The target is the UPF0235 protein Y981_03745 from Leptospirillum, or possibly one domain of it.

Target sequence: MSKPSEPFSSEGRVRIRVRPGKKKDVLLLSGEEFSADLSAPAREGAANDRLLRNLSYWLAWPVSNIRIEKGESSRLKTIAIRGMTGEEVRKRLLACVQDSSNKD

The site is largely helical. One stretch of the target presents Arg50, Arg53, Asn54, Tyr57 and Trp58, another presents Arg92 and Cys96, and loops add residues such as Lys24, Asp25 and Asp99.

The binder is a 124-residue nanobody that starts as: QVQLQESGGGLVQAGGSLRLSCTTSGFTSSLKAASWFRQAPGEEREFVGAIGRSVGGTDYADSVKGRFTISRDNAKNTFYLQMNSLKTEDTAVYYCAKSRVVVLEMRDEDADYWGQGTQVTVSS

Predicted starting complex, target first:
């Protein structure tokens, strides 16, 4: 509810492995590790921009509050989300993970 | 089986507003996103917008941002498209859809179930 300007107590983090050059944008979970297939071209700002847009969508959170904190040039990235706890970040991402269920 | 039914289409003047509804029946627990598409005569079907089922994140085509809003009422198994500031270019058959994936700029092939469509006609 309150807007972020508070240090530390309002900033969640998540590590995501990025796999660019895929046919679809898909959030996946293997064990405890998130990974994101991205349809953006491999490399540089295109994949990063696509990741941030997807995170804004998956988290239902303004993109201006989402940044790559570590690993900007790496496939393994640490994402910081201003105004959301790490617990809430994880909860919201889990709701968007591709379901491997065979049921329709 | 999953079935989707649109309603709320019709004739409206440019600058006006219209609200579309999509009611879902059937077993839908694996369906993670709800979306709207549209198809004008002679055009390919195009993405309009989408909303996530559990988390209310939304994605909109650039042509409708700021004018169209997607919302949902999970208790009624219904989601909506509120269309404001309508333009003649918005004239199309509007389709609702549901999908197992939560993706930006959803394509036809990302949707798993479709409604039959409802006509929206915007006159000048």
């Amino acid at each position: 509810m309150s807007k972020p300007s508070e240090p530390f107590s309002s900033e969640g983090r998540v590590r995501i492995r990025v796999r660019p050059g895929k046919k679809k944008d898909v959030l996946l979970l293997s064990g405890e590790e998130f990974s994101a297939d991205l349809s953006a071209p491999a490399r540089e700002g295109a994949a990063n921009d696509r990741l941030l847009r997807n995170l804004s969508y998956w988290l239902a959170w303004p993109v201006s509050n989402i940044r790559i904190e570590k690993g900007e040039s790496s496939r393994l990235k640490t994402i910081a989300i201003r105004g959301m706890t790490g617990e809430e970040v994880r909860k919201r991402l889990l709701a968007c993970v591709q379901d491997s269920s065979n049921k329709d | 089986q999953v079935q989707l039914q649109e309603s709320g289409g019709g004739l409206v003047q440019a600058g006006g507003s219209l609200r579309l509804s999509c009611t879902t029946s059937g077993f839908t627990s694996s369906l993670k996103a709800a979306s709207w598409f549209r198809q004008a005569p002679g055009e390919e079907r195009e993405f309009v917008g989408a909303i996530g089922r559990s988390v209310g994140g939304t994605d909109y085509a650039d042509s409708v941002k700021g004018r169209f809003t997607i919302s949902r009422d999970n208790a009624k198994n219904t989601f909506y498209l509120q269309m404001n500031s309508l333009k003649t270019e918005d004239t199309a058959v509007y389709y609702c859809a549901k999908s197992r994936v939560v993706v930006l700029e959803m394509r036809d092939e990302d949707a798993d179930y479709w409604g039959q469509g409802t006509q929206v006609t915007v006159s000048s």

Its binding loops are called CDR1, CDR2 and CDR3, and numbering runs sequentially along each chain, without an antibody scheme. None of these binders has been made or tested, so every structure and binding effect is a prediction. Each trial makes one change to the working design, meaning the best design so far.

## Trial 1: Proline at 103

The binder's Val103, in CDR3, rests against target Asp25. Suppose we change valine 103 to proline: what happens to binding?

It probably weakens a great deal, and the variant has no reliable modelled position on the target. Proline restricts the backbone, so it may distort the loop. The starting sequence remains the working design.

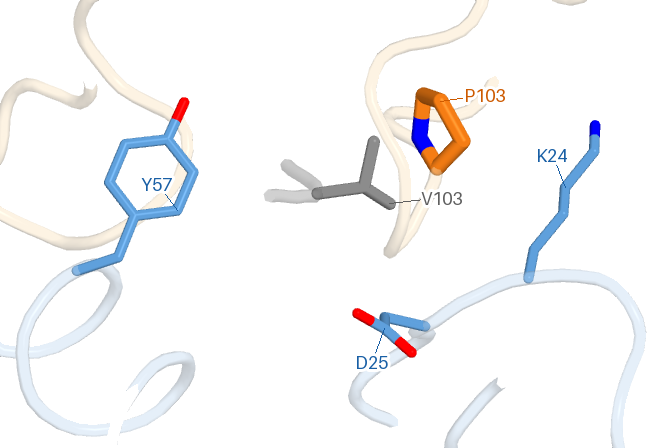
Valine 103 to proline, overlaid on the earlier pose, with the old side chain gray, the new one orange, and target Lys24, Asp25 and Tyr57 blue. Dashes in these pictures mark polar contacts in a single prediction; the discussion ignores those that don't recur across predictions.

## Trial 2: Tryptophan at 105

Glu105, in the binder's CDR3, forms salt bridges with target Arg50 and Arg53. Does glutamate 105 to tryptophan make a better, worse or equivalent binder?

A far worse one is predicted, with no dependable bound structure. A bulky, neutral ring cannot balance two positive arginines, which likely explains the loss. Glutamate stays.

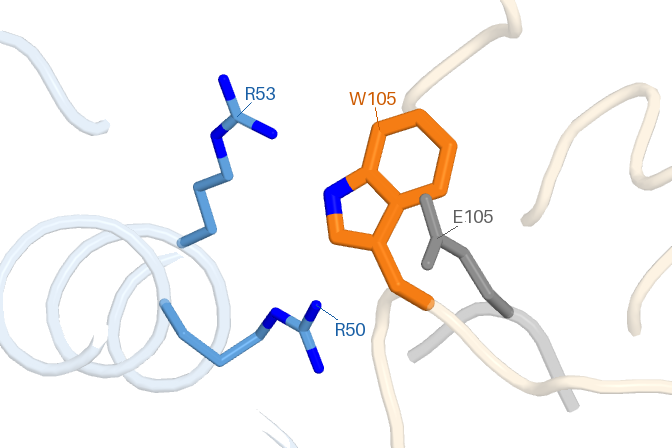
Glutamate 105 to tryptophan, beside target Arg50 and Arg53.

## Trial 3: Tyrosine at 103

Return to binder Val103 and its contact with target Asp25. Does valine 103 to tyrosine improve binding?

No, it is a large predicted regression, and the binder's placement becomes uncertain. Since proline also fares badly, this position may need a compact side chain that leaves the loop's shape alone. Valine is kept.

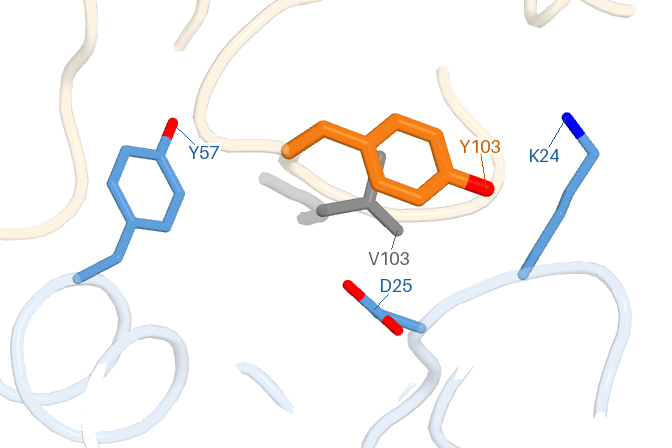
Valine 103 to tyrosine, with target Lys24, Asp25 and Tyr57.

## Trial 4: Aspartate at 105

Changing the binder's glutamate 105 to aspartate keeps the charge that pairs with target Arg50 and Arg53, on a side chain one carbon shorter. Is binding preserved?

No, predicted binding is sharply reduced, and no convincing complex emerges. Charge alone appears insufficient: the acid probably needs glutamate's reach. The change is dropped.

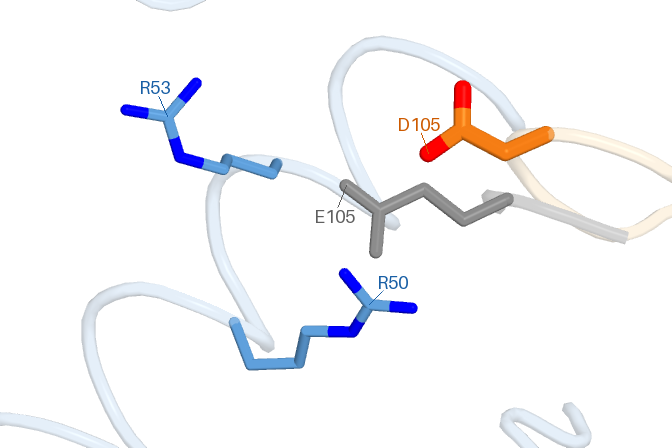
Glutamate 105 to aspartate, near target Arg50 and Arg53.

## Trial 5: Glutamate at 50

The binder's Ala50, in CDR2, only grazes target Tyr57. Is the alanine 50 to glutamate variant predicted to be the better binder?

No, it is predicted to be far worse, with no trustworthy pose. A longer, charged side chain may be hard to accommodate so near the aromatic ring. Alanine remains.

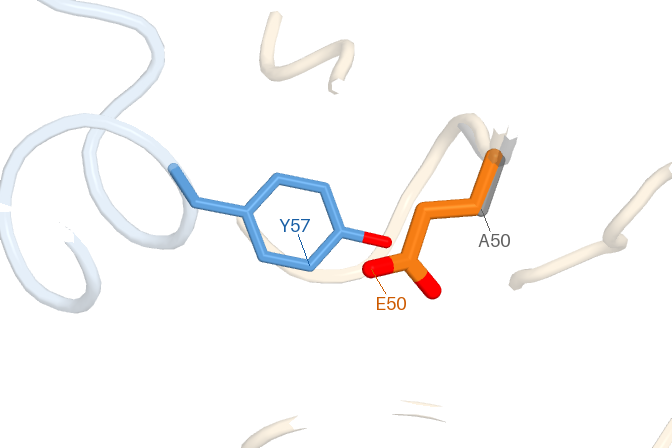
Alanine 50 to glutamate, overlaid on the earlier pose, with target Tyr57.

## Trial 6: Tyrosine at 110

Asp110, in the binder's CDR3, makes a salt bridge with target Lys24. Does aspartate 110 to tyrosine bind more strongly or more weakly than the working design?

Much more weakly, by prediction. The new contacts cannot be read with confidence, but depriving the lysine of its negative partner is a plausible cause. Aspartate stays.

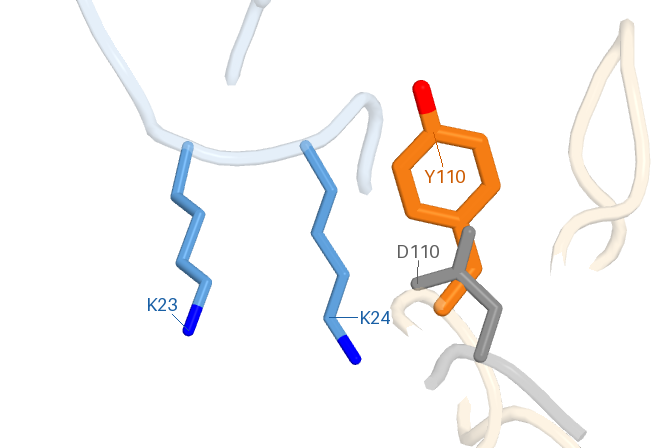
Aspartate 110 to tyrosine, beside target Lys23 and Lys24.

## Trial 7: Phenylalanine at 102

The binder's Val102, in CDR3, nestles against target Tyr57, Trp58 and Cys96, and its backbone hydrogen-bonds to Trp58. Suppose we change valine 102 to phenylalanine: how does binding respond?

It probably weakens, and the bound arrangement is left in doubt. Both residues are hydrophobic, so the likely difficulty is fitting a ring into a space that suits valine. The working design is unchanged.

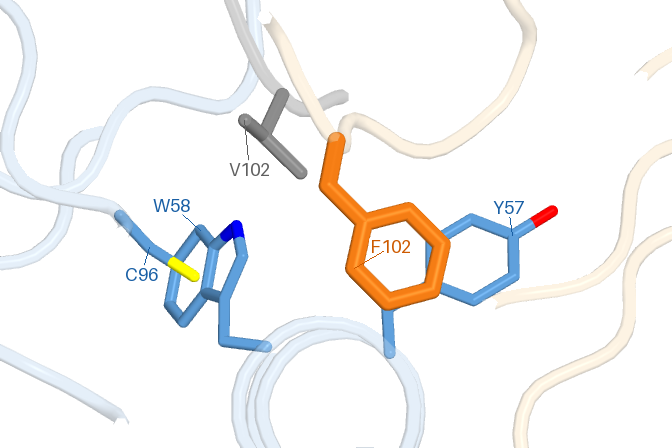
Valine 102 to phenylalanine, with target Tyr57, Trp58 and Cys96.

## Trial 8: Phenylalanine at 104

Leu104, in the binder's CDR3, lies along target Arg50, Arg53, Asn54 and Tyr57. How would you rate leucine 104 to phenylalanine: better, worse or equivalent?

Predicted binding is far worse, without a reliable complex. A flat, rigid ring may follow this helical surface less well than branched leucine, which is retained.

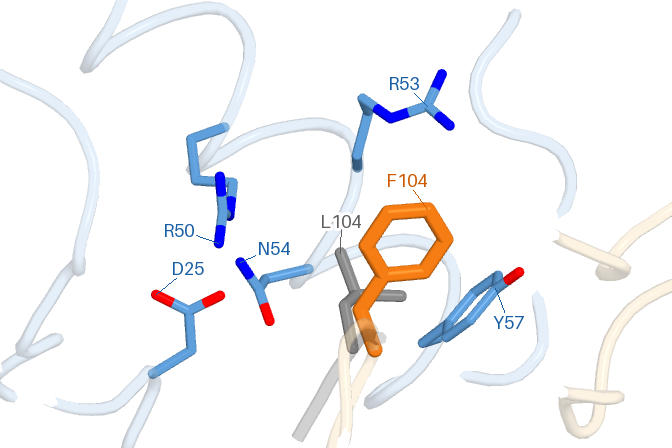
Leucine 104 to phenylalanine, among target Asp25, Arg50, Arg53, Asn54 and Tyr57.

## Trial 9: Glutamine at 105

Changing the binder's glutamate 105 to glutamine offers its salt-bridge partners, target Arg50 and Arg53, a neutral side chain of similar shape. Is that an improvement?

No, it is a major computed setback, with no credible pose, so glutamate stays. Read alongside aspartate, it suggests that this position needs both charge and length.

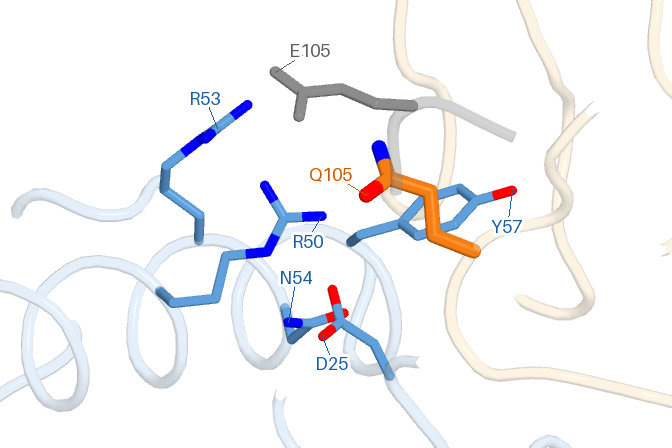
Glutamate 105 to glutamine, overlaid on the earlier pose, with target residues including Arg50 and Arg53.

## Trial 10: Valine at 100

The binder's Arg100, in CDR3, forms a salt bridge with Asp104 at the end of the target chain. Does arginine 100 to valine preserve binding?

No, expected binding falls steeply, and the binder cannot be placed with confidence. Short, nonpolar valine may lack the reach and polarity to engage the target's tail, or it may alter the loop. Arginine is kept.

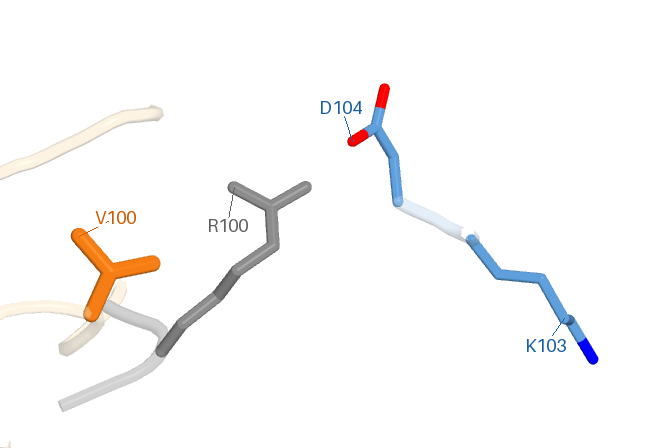
Arginine 100 to valine, overlaid on the earlier pose, with target Lys103 and Asp104.

## Trial 11: Tyrosine at 104

Consider binder Leu104 again, set against target Arg50, Arg53, Asn54 and Tyr57. Is leucine 104 to tyrosine predicted to bind better?

No, the prediction is far worse, and the interface is uncertain. A hydroxyl does not rescue the aromatic ring despite the polar neighbours, again suggesting a mismatch of shape. Leucine remains.

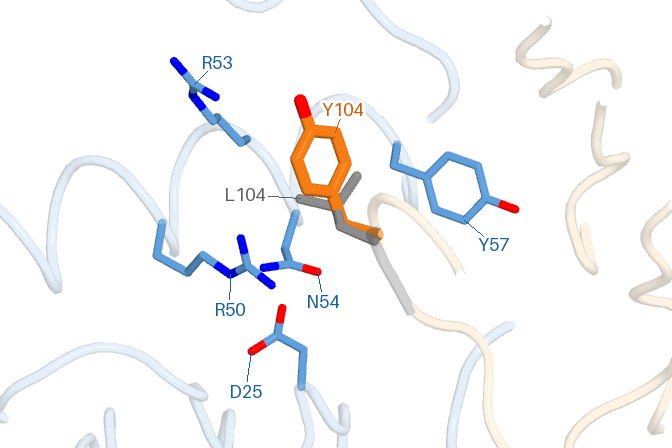
Leucine 104 to tyrosine, among target Asp25, Arg50, Arg53, Asn54 and Tyr57.

## Trial 12: Glutamine at 107

Arg107, in the binder's CDR3, just brushes target Lys23, another positive residue. Is the arginine 107 to glutamine variant a stronger or weaker binder?

It is modelled as much weaker, with no dependable placement, and is set aside. So slight a contact does not explain so large a loss.

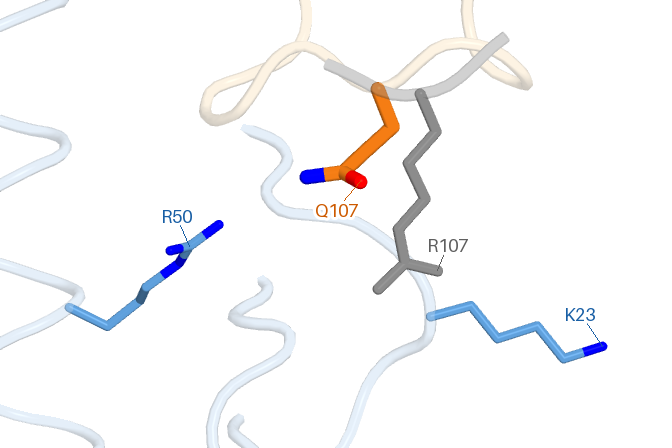
Arginine 107 to glutamine, overlaid on the earlier pose, with target Lys23 and Arg50.

## Trial 13: Lysine at 104

Suppose we change the binder's leucine 104 to lysine, putting a flexible, charged chain where leucine meets target Arg50, Arg53, Asn54 and Tyr57. What happens to binding?

It probably weakens greatly, and no reliable pose results. The arginines may repel lysine, but the feature missing from all three replacements is leucine's branched, nonpolar shape. The working design is still the starting sequence.

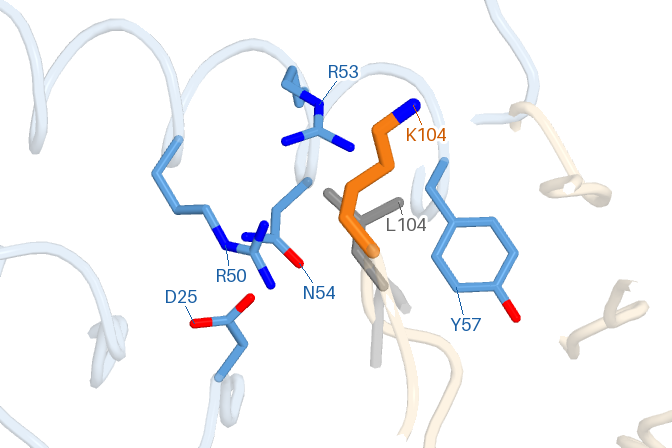
Leucine 104 to lysine, overlaid on the earlier pose, with target Asp25, Arg50, Arg53, Asn54 and Tyr57.

## Trial 14: Threonine at 55

The binder's Val55, in CDR2, touches target Ala60 and Arg92. Changing valine 55 to threonine swaps a methyl for a hydroxyl: is the binder better, worse or equivalent?

It is predicted to be far better. Thr55 still leans on Arg92 but no longer on Ala60. A polar group may suit the arginine's surroundings, although the contacts alone do not account for the gain. Threonine joins the working design.

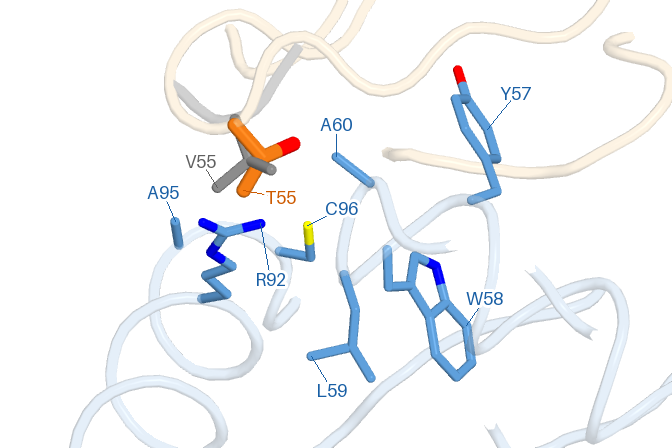
Valine 55 to threonine, with target residues including Trp58, Ala60 and Arg92.

## Trial 15: Valine at 52

Gly52, also in the binder's CDR2, makes only glancing contact with target Tyr57. With Thr55 in place, does glycine 52 to valine improve binding?

Yes, an improvement is predicted. Val52 now presses against Tyr57, probably supplying nonpolar surface that glycine lacks. Elsewhere, binder Thr55 gains a hydrogen bond to the backbone of target Trp58, which may also help, while binder Val103 loses its contact with target Asp25. The change is carried forward.

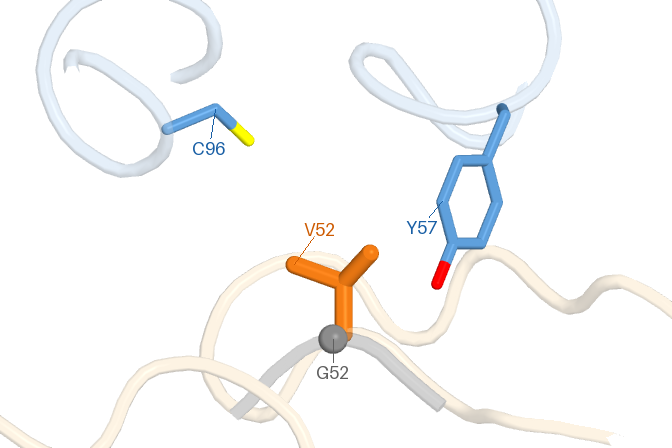
Glycine 52 to valine, with target Tyr57 and Cys96.

## Trial 16: Asparagine at 30

The binder's Ser30, in CDR1, lightly touches target Asp99. Is binding preserved after changing serine 30 to asparagine?

Yes, predicted binding is essentially the same. Asn30 makes equally faint contact with Asp99, so either small polar residue probably contributes little. The working design keeps serine.

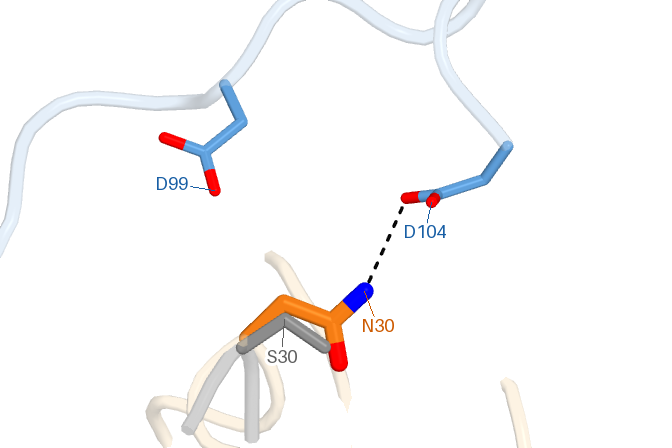
Serine 30 to asparagine, with target Asp99 and Asp104.

## What this target wants

The best design combines valine 55 to threonine with glycine 52 to valine. It is predicted to bind far better than the start, and its interface is modelled with confidence.

Final sequence: QVQLQESGGGLVQAGGSLRLSCTTSGFTSSLKAASWFRQAPGEEREFVGAIVRSTGGTDYADSVKGRFTISRDNAKNTFYLQMNSLKTEDTAVYYCAKSRVVVLEMRDEDADYWGQGTQVTVSS

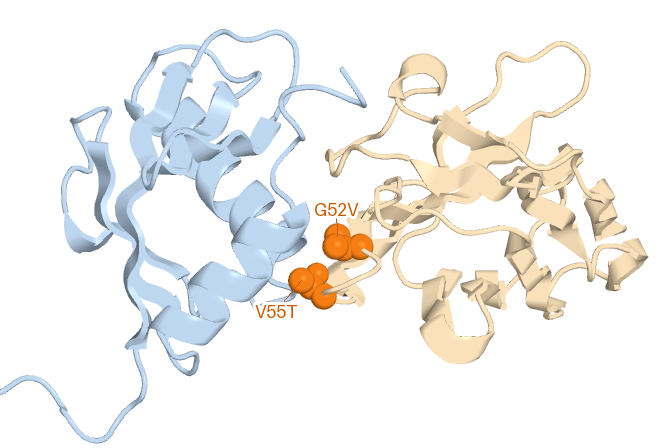
The final complex, with the target pale blue, the binder pale orange and the side chains that differ from the start as orange spheres.

In the binder's CDR3, the predictions favor branched, nonpolar side chains: Val102 against target Tyr57, Trp58 and Cys96, and Leu104 along the helix from target Arg50 to Tyr57. Around these they favor acids facing positive charges, with binder Glu105 reaching target Arg50 and Arg53, and binder Asp110 meeting target Lys24. In CDR2, they favor a small polar threonine at 55 and a valine at 52 to cover target Tyr57.

The final model also has salt bridges from binder Asp59 to target Arg53 and from binder Lys32 to target Asp99, though no trial tests them. Binder Arg100 now rests on target Asn102, so its value may not depend on its original salt bridge.

In the binder, the predictions disfavor aromatic rings at 102 through 105 and at 110, proline at 103, lysine at 104, a shorter or neutral residue at 105, and valine at 100. They also favor keeping Ala50 and Arg107, where the replacements tried are costly even though both residues scarcely meet the target.